The starting design is a nanobody that lays its CDR3 loop along a strand of its target, a ribosomal protein eL8/eL30/eS12/Gadd45 domain-containing protein.

The target, possibly one domain of a longer chain: MTKDKVLRLIGLAMKAGKVVSGEFSVEKCIKSGKAKLVIVAADASENTKKKFEDKCKFYNVPILIYSTKEDLGIALGKGLRSSMTLTEDGFKNAILKITEE

The starting nanobody: EVQLVESGGGLVQPGGSLRLSCAASGRTSSIGYMAWFRQAPGQEREFVAGIRIPFGRTLYADSVRGRFTNSRDNSKNTLYLQMNSLRAEDTAVYYCAAGLKVFIRGLRLEDSYDYWGQGTLVTVSS

Computed backbone of the complex, before any changes:
Amino acid sequence: MTKDKVLRLIGLAMKAGKVVSGEFSVEKCIKSGKAKLVIVAADASENTKKKFEDKCKFYNVPILIYSTKEDLGIALGKGLRSSMTLTEDGFKNAILKITEE
Amino acid sequence: EVQLVESGGGLVQPGGSLRLSCAASGRTSSIGYMAWFRQAPGQEREFVAGIRIPFGRTLYADSVRGRFTNSRDNSKNTLYLQMNSLRAEDTAVYYCAAGLKVFIRGLRLEDSYDYWGQGTLVTVSS
């Protein structure tokens, strides 16, 4: 689908059942400890980005501002998505390794 | 809650070497990446070198690649910058910066960093 390695891994994680998306569901995962890496679209509103940054800092959950609502939605096989979280460390680690490059 | 203290700045002749140190203290387990920036008089602050903790490779600005070596003492929470083959244009105040590990951000941007040291002056003059 895309040359973007992060988006490809997100798609694989979705197929493996290791992604939660949607603002409320992602917040629930952050608070419960199930969220392993939160990703928020770069074109999400400033209020949305700040809310998730503040929550992730409080709950000590890694957060990445990345891509667009459109491209995240495509990677997840859904409409526009401003936020998502990975729920498994393996996919988290793979994505973070790419961001080091 | 994180404090950074730079040391090792000074006066050196062109072609010389200096080693800068940045000691981190406080809640250092929260640090995910560190970098050196520099600011020459009348210039904007610019990225020099950065590293992700604990196992990332160092990223270098093109202007210092091959001359500067960034390294870290994992046991002492100290970041080092070995500066070799120094030139007059390397004259600047050098700043250490650290970013929180929860924020996955690019190493080259000032806005990626949550904590800053006071700076140490490096002067390269004949």

All structures and binding effects described here are computed predictions, with no measurements behind them. Numbering runs sequentially along each chain and follows no antibody scheme.

In CDR3, binder V102 and I104 form backbone hydrogen bonds with target I63, as neighboring β-strands do. V102 also rests against the target's K57, N60 and V61, while I104 nestles among its P62, I63, L64 and L96. Between them, binder F103 covers target E53, K57 and I63. Binder L100 leans on target K57, and from CDR2, binder R52 meets target E100. Each mutant is built on and compared with the incumbent, the best design so far. All mutations are in the binder.

Which way does predicted affinity move with R52A, R57N, F103Y and I104L? Sharply downward, and the mutant has no reliable placement on the target. CDR2 loses both R52 and R57, which grazes target E100 and E101, so positive charge disappears beside an acidic patch. In CDR3, tyrosine adds a hydroxyl to the ring at 103, and leucine reshapes the side chain at 104. Any of these could contribute.

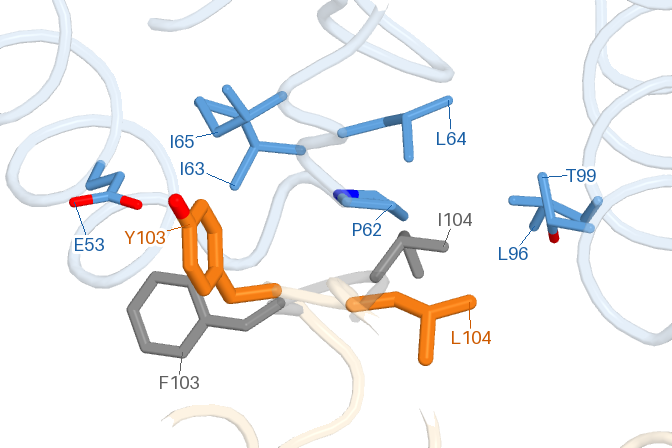
I104L and F103Y, overlaid on the earlier pose near target E53, I63, L64 and L96, with old side chains gray, new ones orange and target residues blue. Each close-up shows one of several predicted models, with close polar atoms joined by dashes; the text counts only contacts that most of the models share.

Do R52N, R57H, V102L and I104Y make the binder bind better in the model? No, it is predicted to bind far worse, with no dependable pose. The same arginines are gone, and both residues that pair with target I63 grow larger. Tyrosine may be too bulky for the spot beside target L64 and L96, but the combination hides its individual effect.

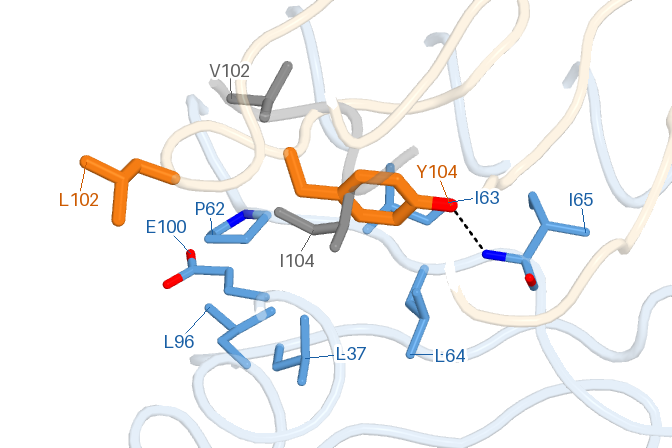
I104Y and V102L beside target L37, P62, I63, L64 and L96.

Does the mutant with V102P and F103W retain less predicted affinity than the incumbent? Yes, far less, and its position becomes uncertain. With CDR2 untouched, CDR3 changes are evidently enough for a large loss. Proline has no backbone NH to donate and could disrupt the pairing of position 102 with target I63. Tryptophan, meanwhile, needs more room than F103 occupies against target E53 and K57.

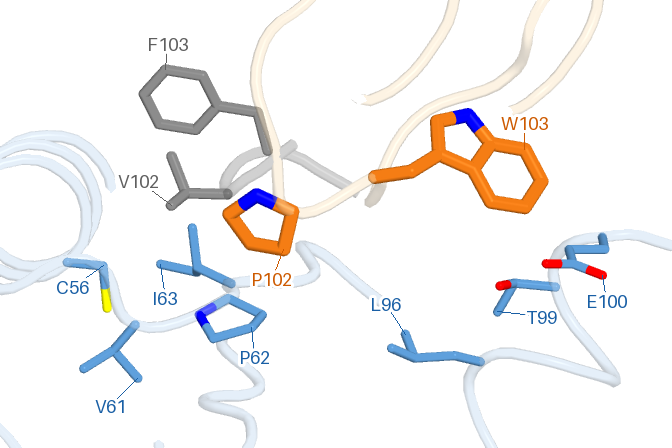
V102P and F103W, superimposed on the earlier pose near target C56, V61, P62 and I63.

Do R52K and I104L reduce predicted binding? Yes, greatly, leaving no trustworthy complex, although both mutations look conservative. Lysine keeps the charge near target E100 but lacks arginine's broad guanidinium group. Leucine keeps the volume of I104 but moves its branch away from the backbone, which may suit the strand pairing less well. Either or both could be responsible.

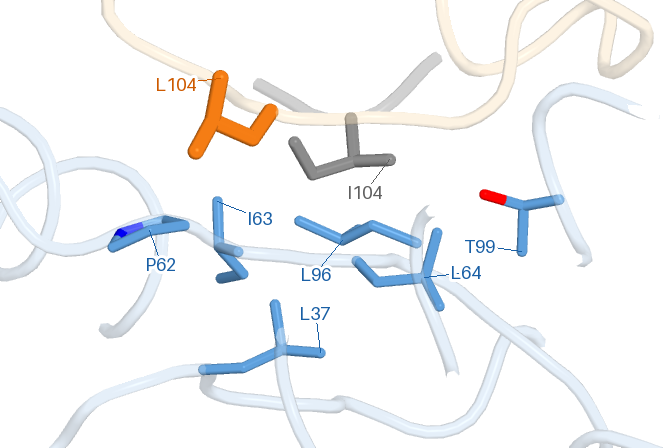
I104L among target L37, P62, I63, L64, L96 and T99.

Where does computed affinity go with R57K and I104D? Steeply down, and the model cannot settle on a pose. Binder R57 only brushes target E100 and E101, and lysine preserves its charge. The likelier cause is aspartate at 104, which would put a carboxylate against the greasy side chains of target L64 and L96.

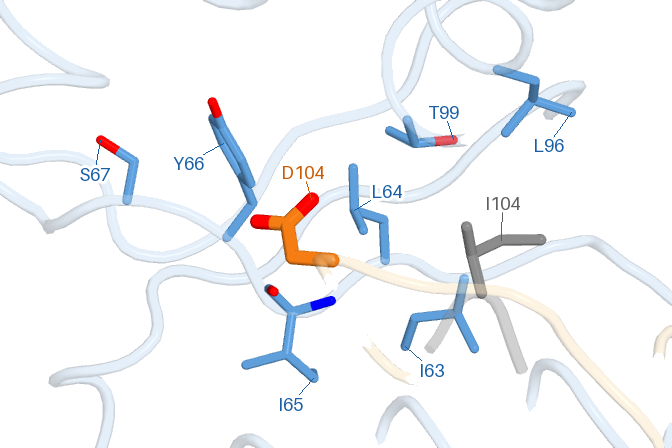
I104D, placed on the earlier pose near target I63, L64, L96 and T99.

Is binding predicted to improve with R52M, V102M, F103V and I104F? No, it becomes far worse, with no convincing fit. Methionine removes the charge beside target E100, and the CDR3 segment along target I63 is reshaped to be longer at 102, smaller at 103 and bulkier at 104. All of that segment stays hydrophobic, but this is not enough to sustain the mutant.

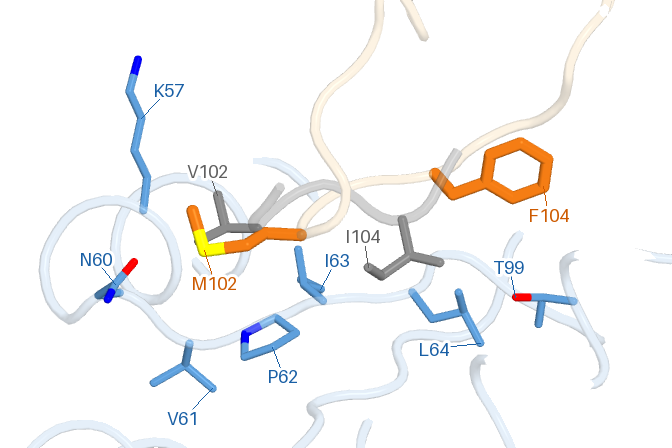
I104F and V102M alongside target K57, N60, V61, P62, I63 and L64.

Does the mutant with L59Q and K101H hold less predicted affinity than the incumbent? No, it holds more. Neither original residue has a lasting contact with the target. Now Q59 in CDR2 lightly brushes target E101, and H101 in CDR3 hydrogen-bonds to target N60, whose amide can partner an imidazole ring. That bond is a plausible source of the gain, though a polar glutamine may also suit the acidic end of the target. Both mutations are carried forward in the new incumbent.

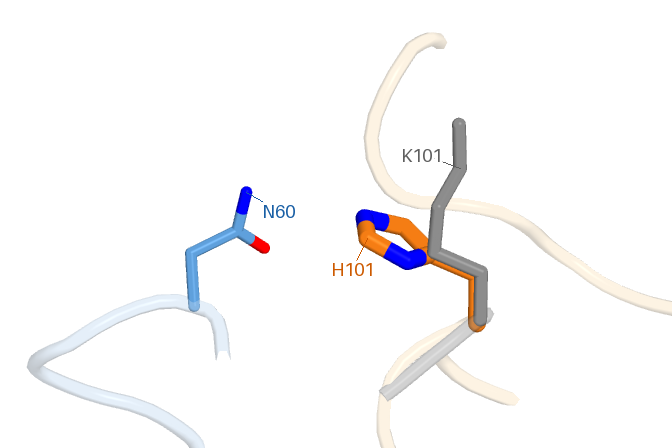
K101H next to target N60.

Do I104V and L107V weaken modelled binding? Yes, they do. V104 keeps the backbone bond to target I63 and the contacts with L64 and L96, giving up P62 and reaching T99. Binder position 107 has no persistent contact before or after. Elsewhere, a salt bridge present in the incumbent, between binder R105 and target E53, disappears. That loss or the smaller side chain at 104 may explain the decline, and the incumbent stays.

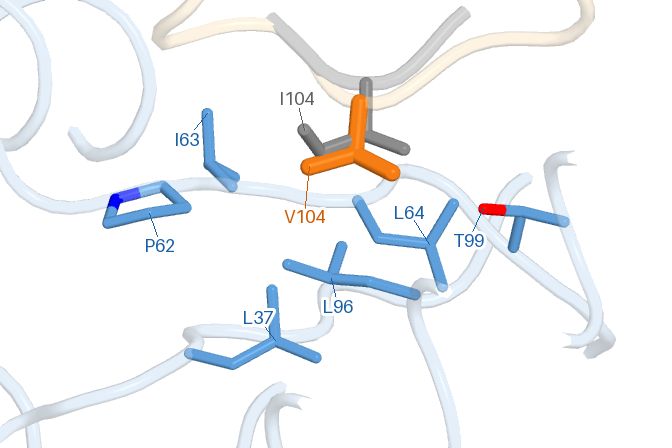
I104V amid target L37, P62, I63, L64, L96 and T99.

In which direction do G99E and G106K shift predicted affinity? Far downward, with no credible pose remaining. Neither CDR3 glycine has a regular contact with the target, so contacts do not explain this. Glycine permits tight spaces and unusual backbone angles, and one of these substitutions may distort the loop.

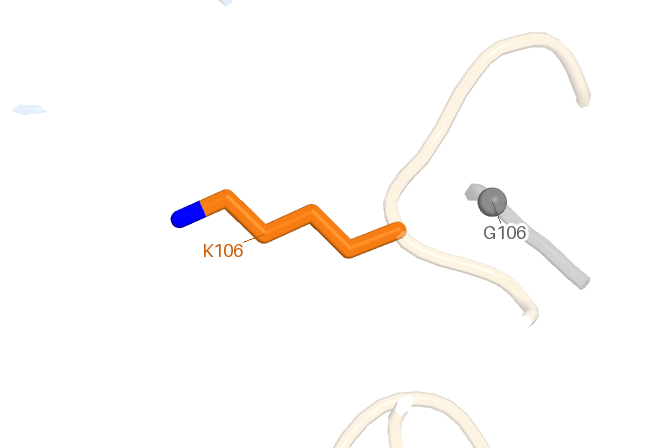
G106K, overlaid on the earlier pose, with no target residue close enough to draw.

Do G99E and H101K give better computed binding? No, it is far worse, and the binder again cannot be placed with confidence. H101K removes the histidine that bonds to target N60, but the starting design binds in the model with lysine there. Suspicion therefore falls on G99E, shared with the previous mutant, which may disturb the base of CDR3.

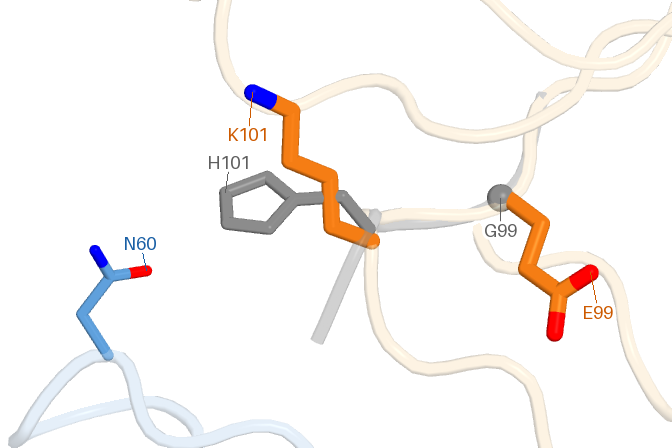
H101K and G99E, set on the earlier pose with target N60.

Is less affinity predicted for the mutant with L100V, H101N, V102G and F103L? Yes, much less, and no dependable pose emerges. Every one of these CDR3 side chains shrinks. In the incumbent, L100 meets target K57, H101 bonds to N60, V102 touches N60 and V61, and F103 covers E53, K57 and I63. Lost surface and a more flexible backbone at 102 are reasonable explanations, though they cannot be separated.

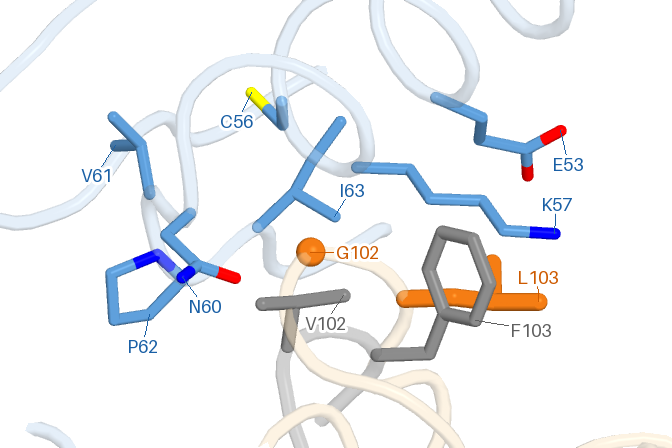
V102G and F103L facing target E53, C56, K57, N60, V61 and I63.

Do V102L and F103Y lower predicted binding? Yes, severely, and the docking becomes unreliable. Leucine adds just one carbon next to target N60 and V61, and tyrosine just a hydroxyl near target E53 and K57. Such modest additions suggest a close fit at one or both positions, or a preference for β-branched valine where the backbone pairs with target I63.

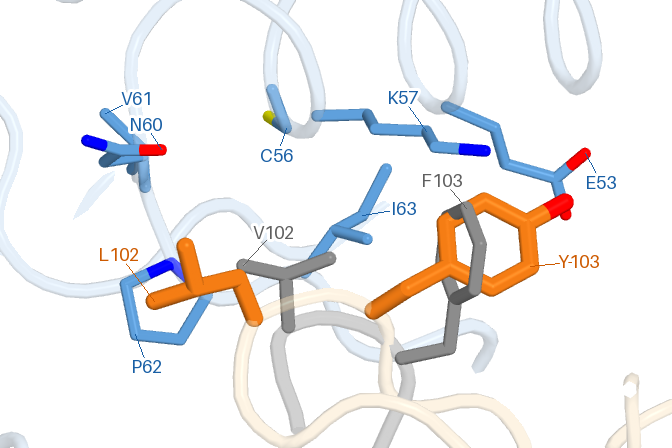
V102L and F103Y against target E53, C56, K57, N60, V61 and I63.

Which way does predicted affinity move with I104V, G106K, L107V and D111S? Upward. V104 loses touch with target P62 but keeps the backbone bond to I63 and the contacts with L64 and L96. Binder positions 106, 107 and 111 make no sustained contact before or after. The two valines alone were unfavorable, so G106K, D111S or both make the difference. This time the salt bridge from binder R105 to target E53 survives, and added positive charge or a changed loop shape may help. The tolerance of G106K here also strengthens the case against G99E. All four mutations pass into the new incumbent.

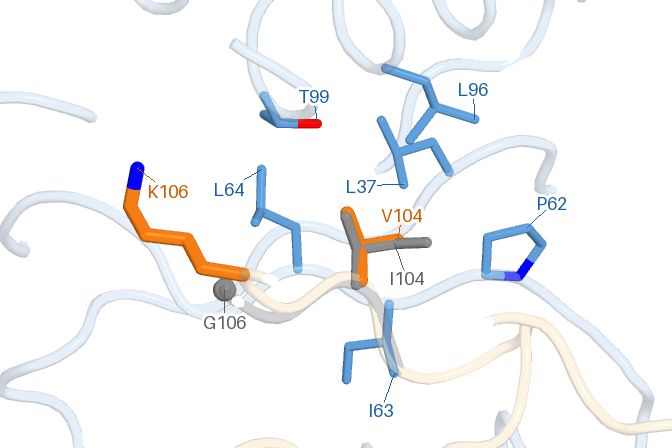
I104V and G106K, with target L37, P62, I63, L64, L96 and T99.

Do R52F, L100F, H101Y and R105T strengthen predicted binding? No, it is far weaker, with no secure placement. The mutant gives up the arginine beside target E100, the histidine bonded to N60 and the arginine bridging to E53, and puts a larger ring against target K57. Trading these polar partners for mostly aromatic ones probably hurts, but no single mutation can be blamed.

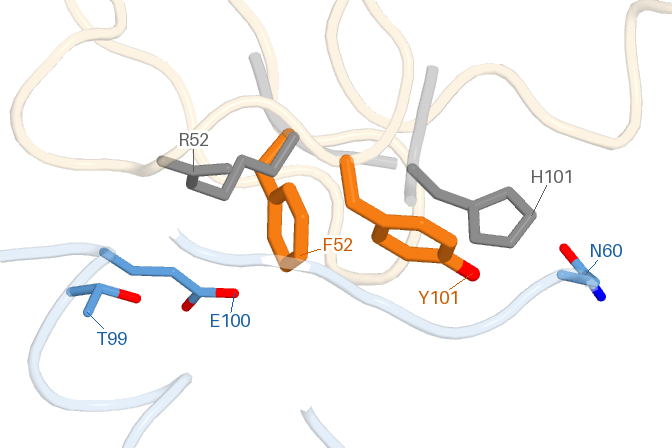
H101Y and R52F, superimposed on the earlier pose near target N60, T99 and E100.

Does the mutant with R52Q, V102R, V104P and Y115R keep less computed affinity than the incumbent? Yes, far less, and its pose is unresolved. Proline at 104 could break the backbone pairing with target I63. Arginines at 102 and at 115, where the CDR3 tyrosine only skims the target, would bring positive charge toward target K57. Glutamine at 52 also removes charge beside target E100, so several causes are plausible.

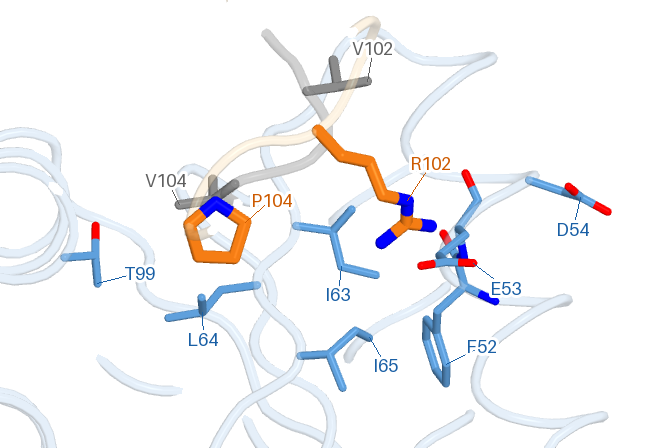
V102R and V104P, laid over the earlier pose near target E53, I63, L64 and T99.

Do F55D and E110P reduce predicted binding? No, they increase it. Neither position 55 in CDR2 nor 110 in CDR3 holds a contact with the target before or after, yet the interface shifts. Binder R52 gains a hydrogen bond to target T99 and a salt bridge to E100, and binder R57 settles against target K97. In exchange, binder L100 leaves target K57, and V102 leaves target N60 and V61. The effect seems indirect, perhaps through proline stiffening CDR3 or aspartate repositioning CDR2. Both mutations are kept.

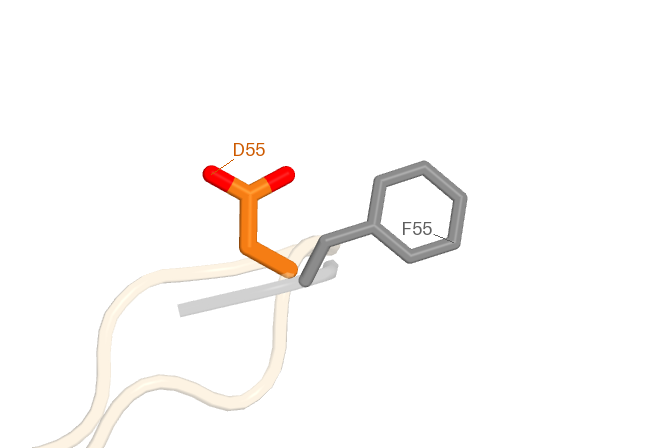
F55D, with the previous binder overlaid on the new pose and no target residue near enough to draw.

This last incumbent is the best design overall, with a confidently modelled interface and far better predicted binding than the start. It carries F55D, L59Q, K101H, I104V, G106K, L107V, E110P and D111S.

Its sequence: EVQLVESGGGLVQPGGSLRLSCAASGRTSSIGYMAWFRQAPGQEREFVAGIRIPDGRTQYADSVRGRFTNSRDNSKNTLYLQMNSLRAEDTAVYYCAAGLHVFVRKVRLPSSYDYWGQGTLVTVSS

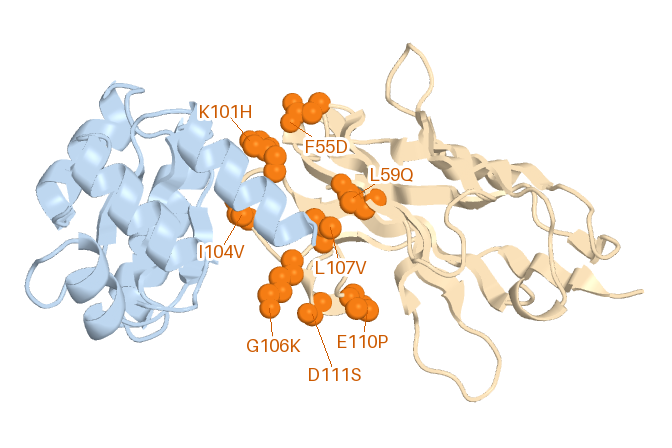
The whole final complex, with the target pale blue, the binder pale orange and side chains that differ from the start as orange spheres.

The predictions favor a binder that pairs its CDR3 backbone with target I63 through compact, β-branched hydrophobic residues at 102 and 104. In the final design, V102 lies against target C56 and K57, F103 against E53 and I63, and V104 among L37, L64 and L96. Valine at 104 is favored only in the company of other loop changes. Histidine at 101 supplies a hydrogen bond to target N60.

At the target's acidic end, the predictions favor positive and polar partners. Binder R52 and R57 form salt bridges with target E100, and Q59 rests against it. Binder V107 makes a backbone bond with target T99, and R108 bonds to the backbone of target E100 and E101.

The changes to avoid are proline, charge or extra bulk at binder 102 and 104, replacement of F103 or R52, and glutamate at 99. All of these were tried only in combination, so each warning is an inference. Every predicted gain, by contrast, includes changes at positions with no previous lasting contact and leaves R52, V102 and F103 in place.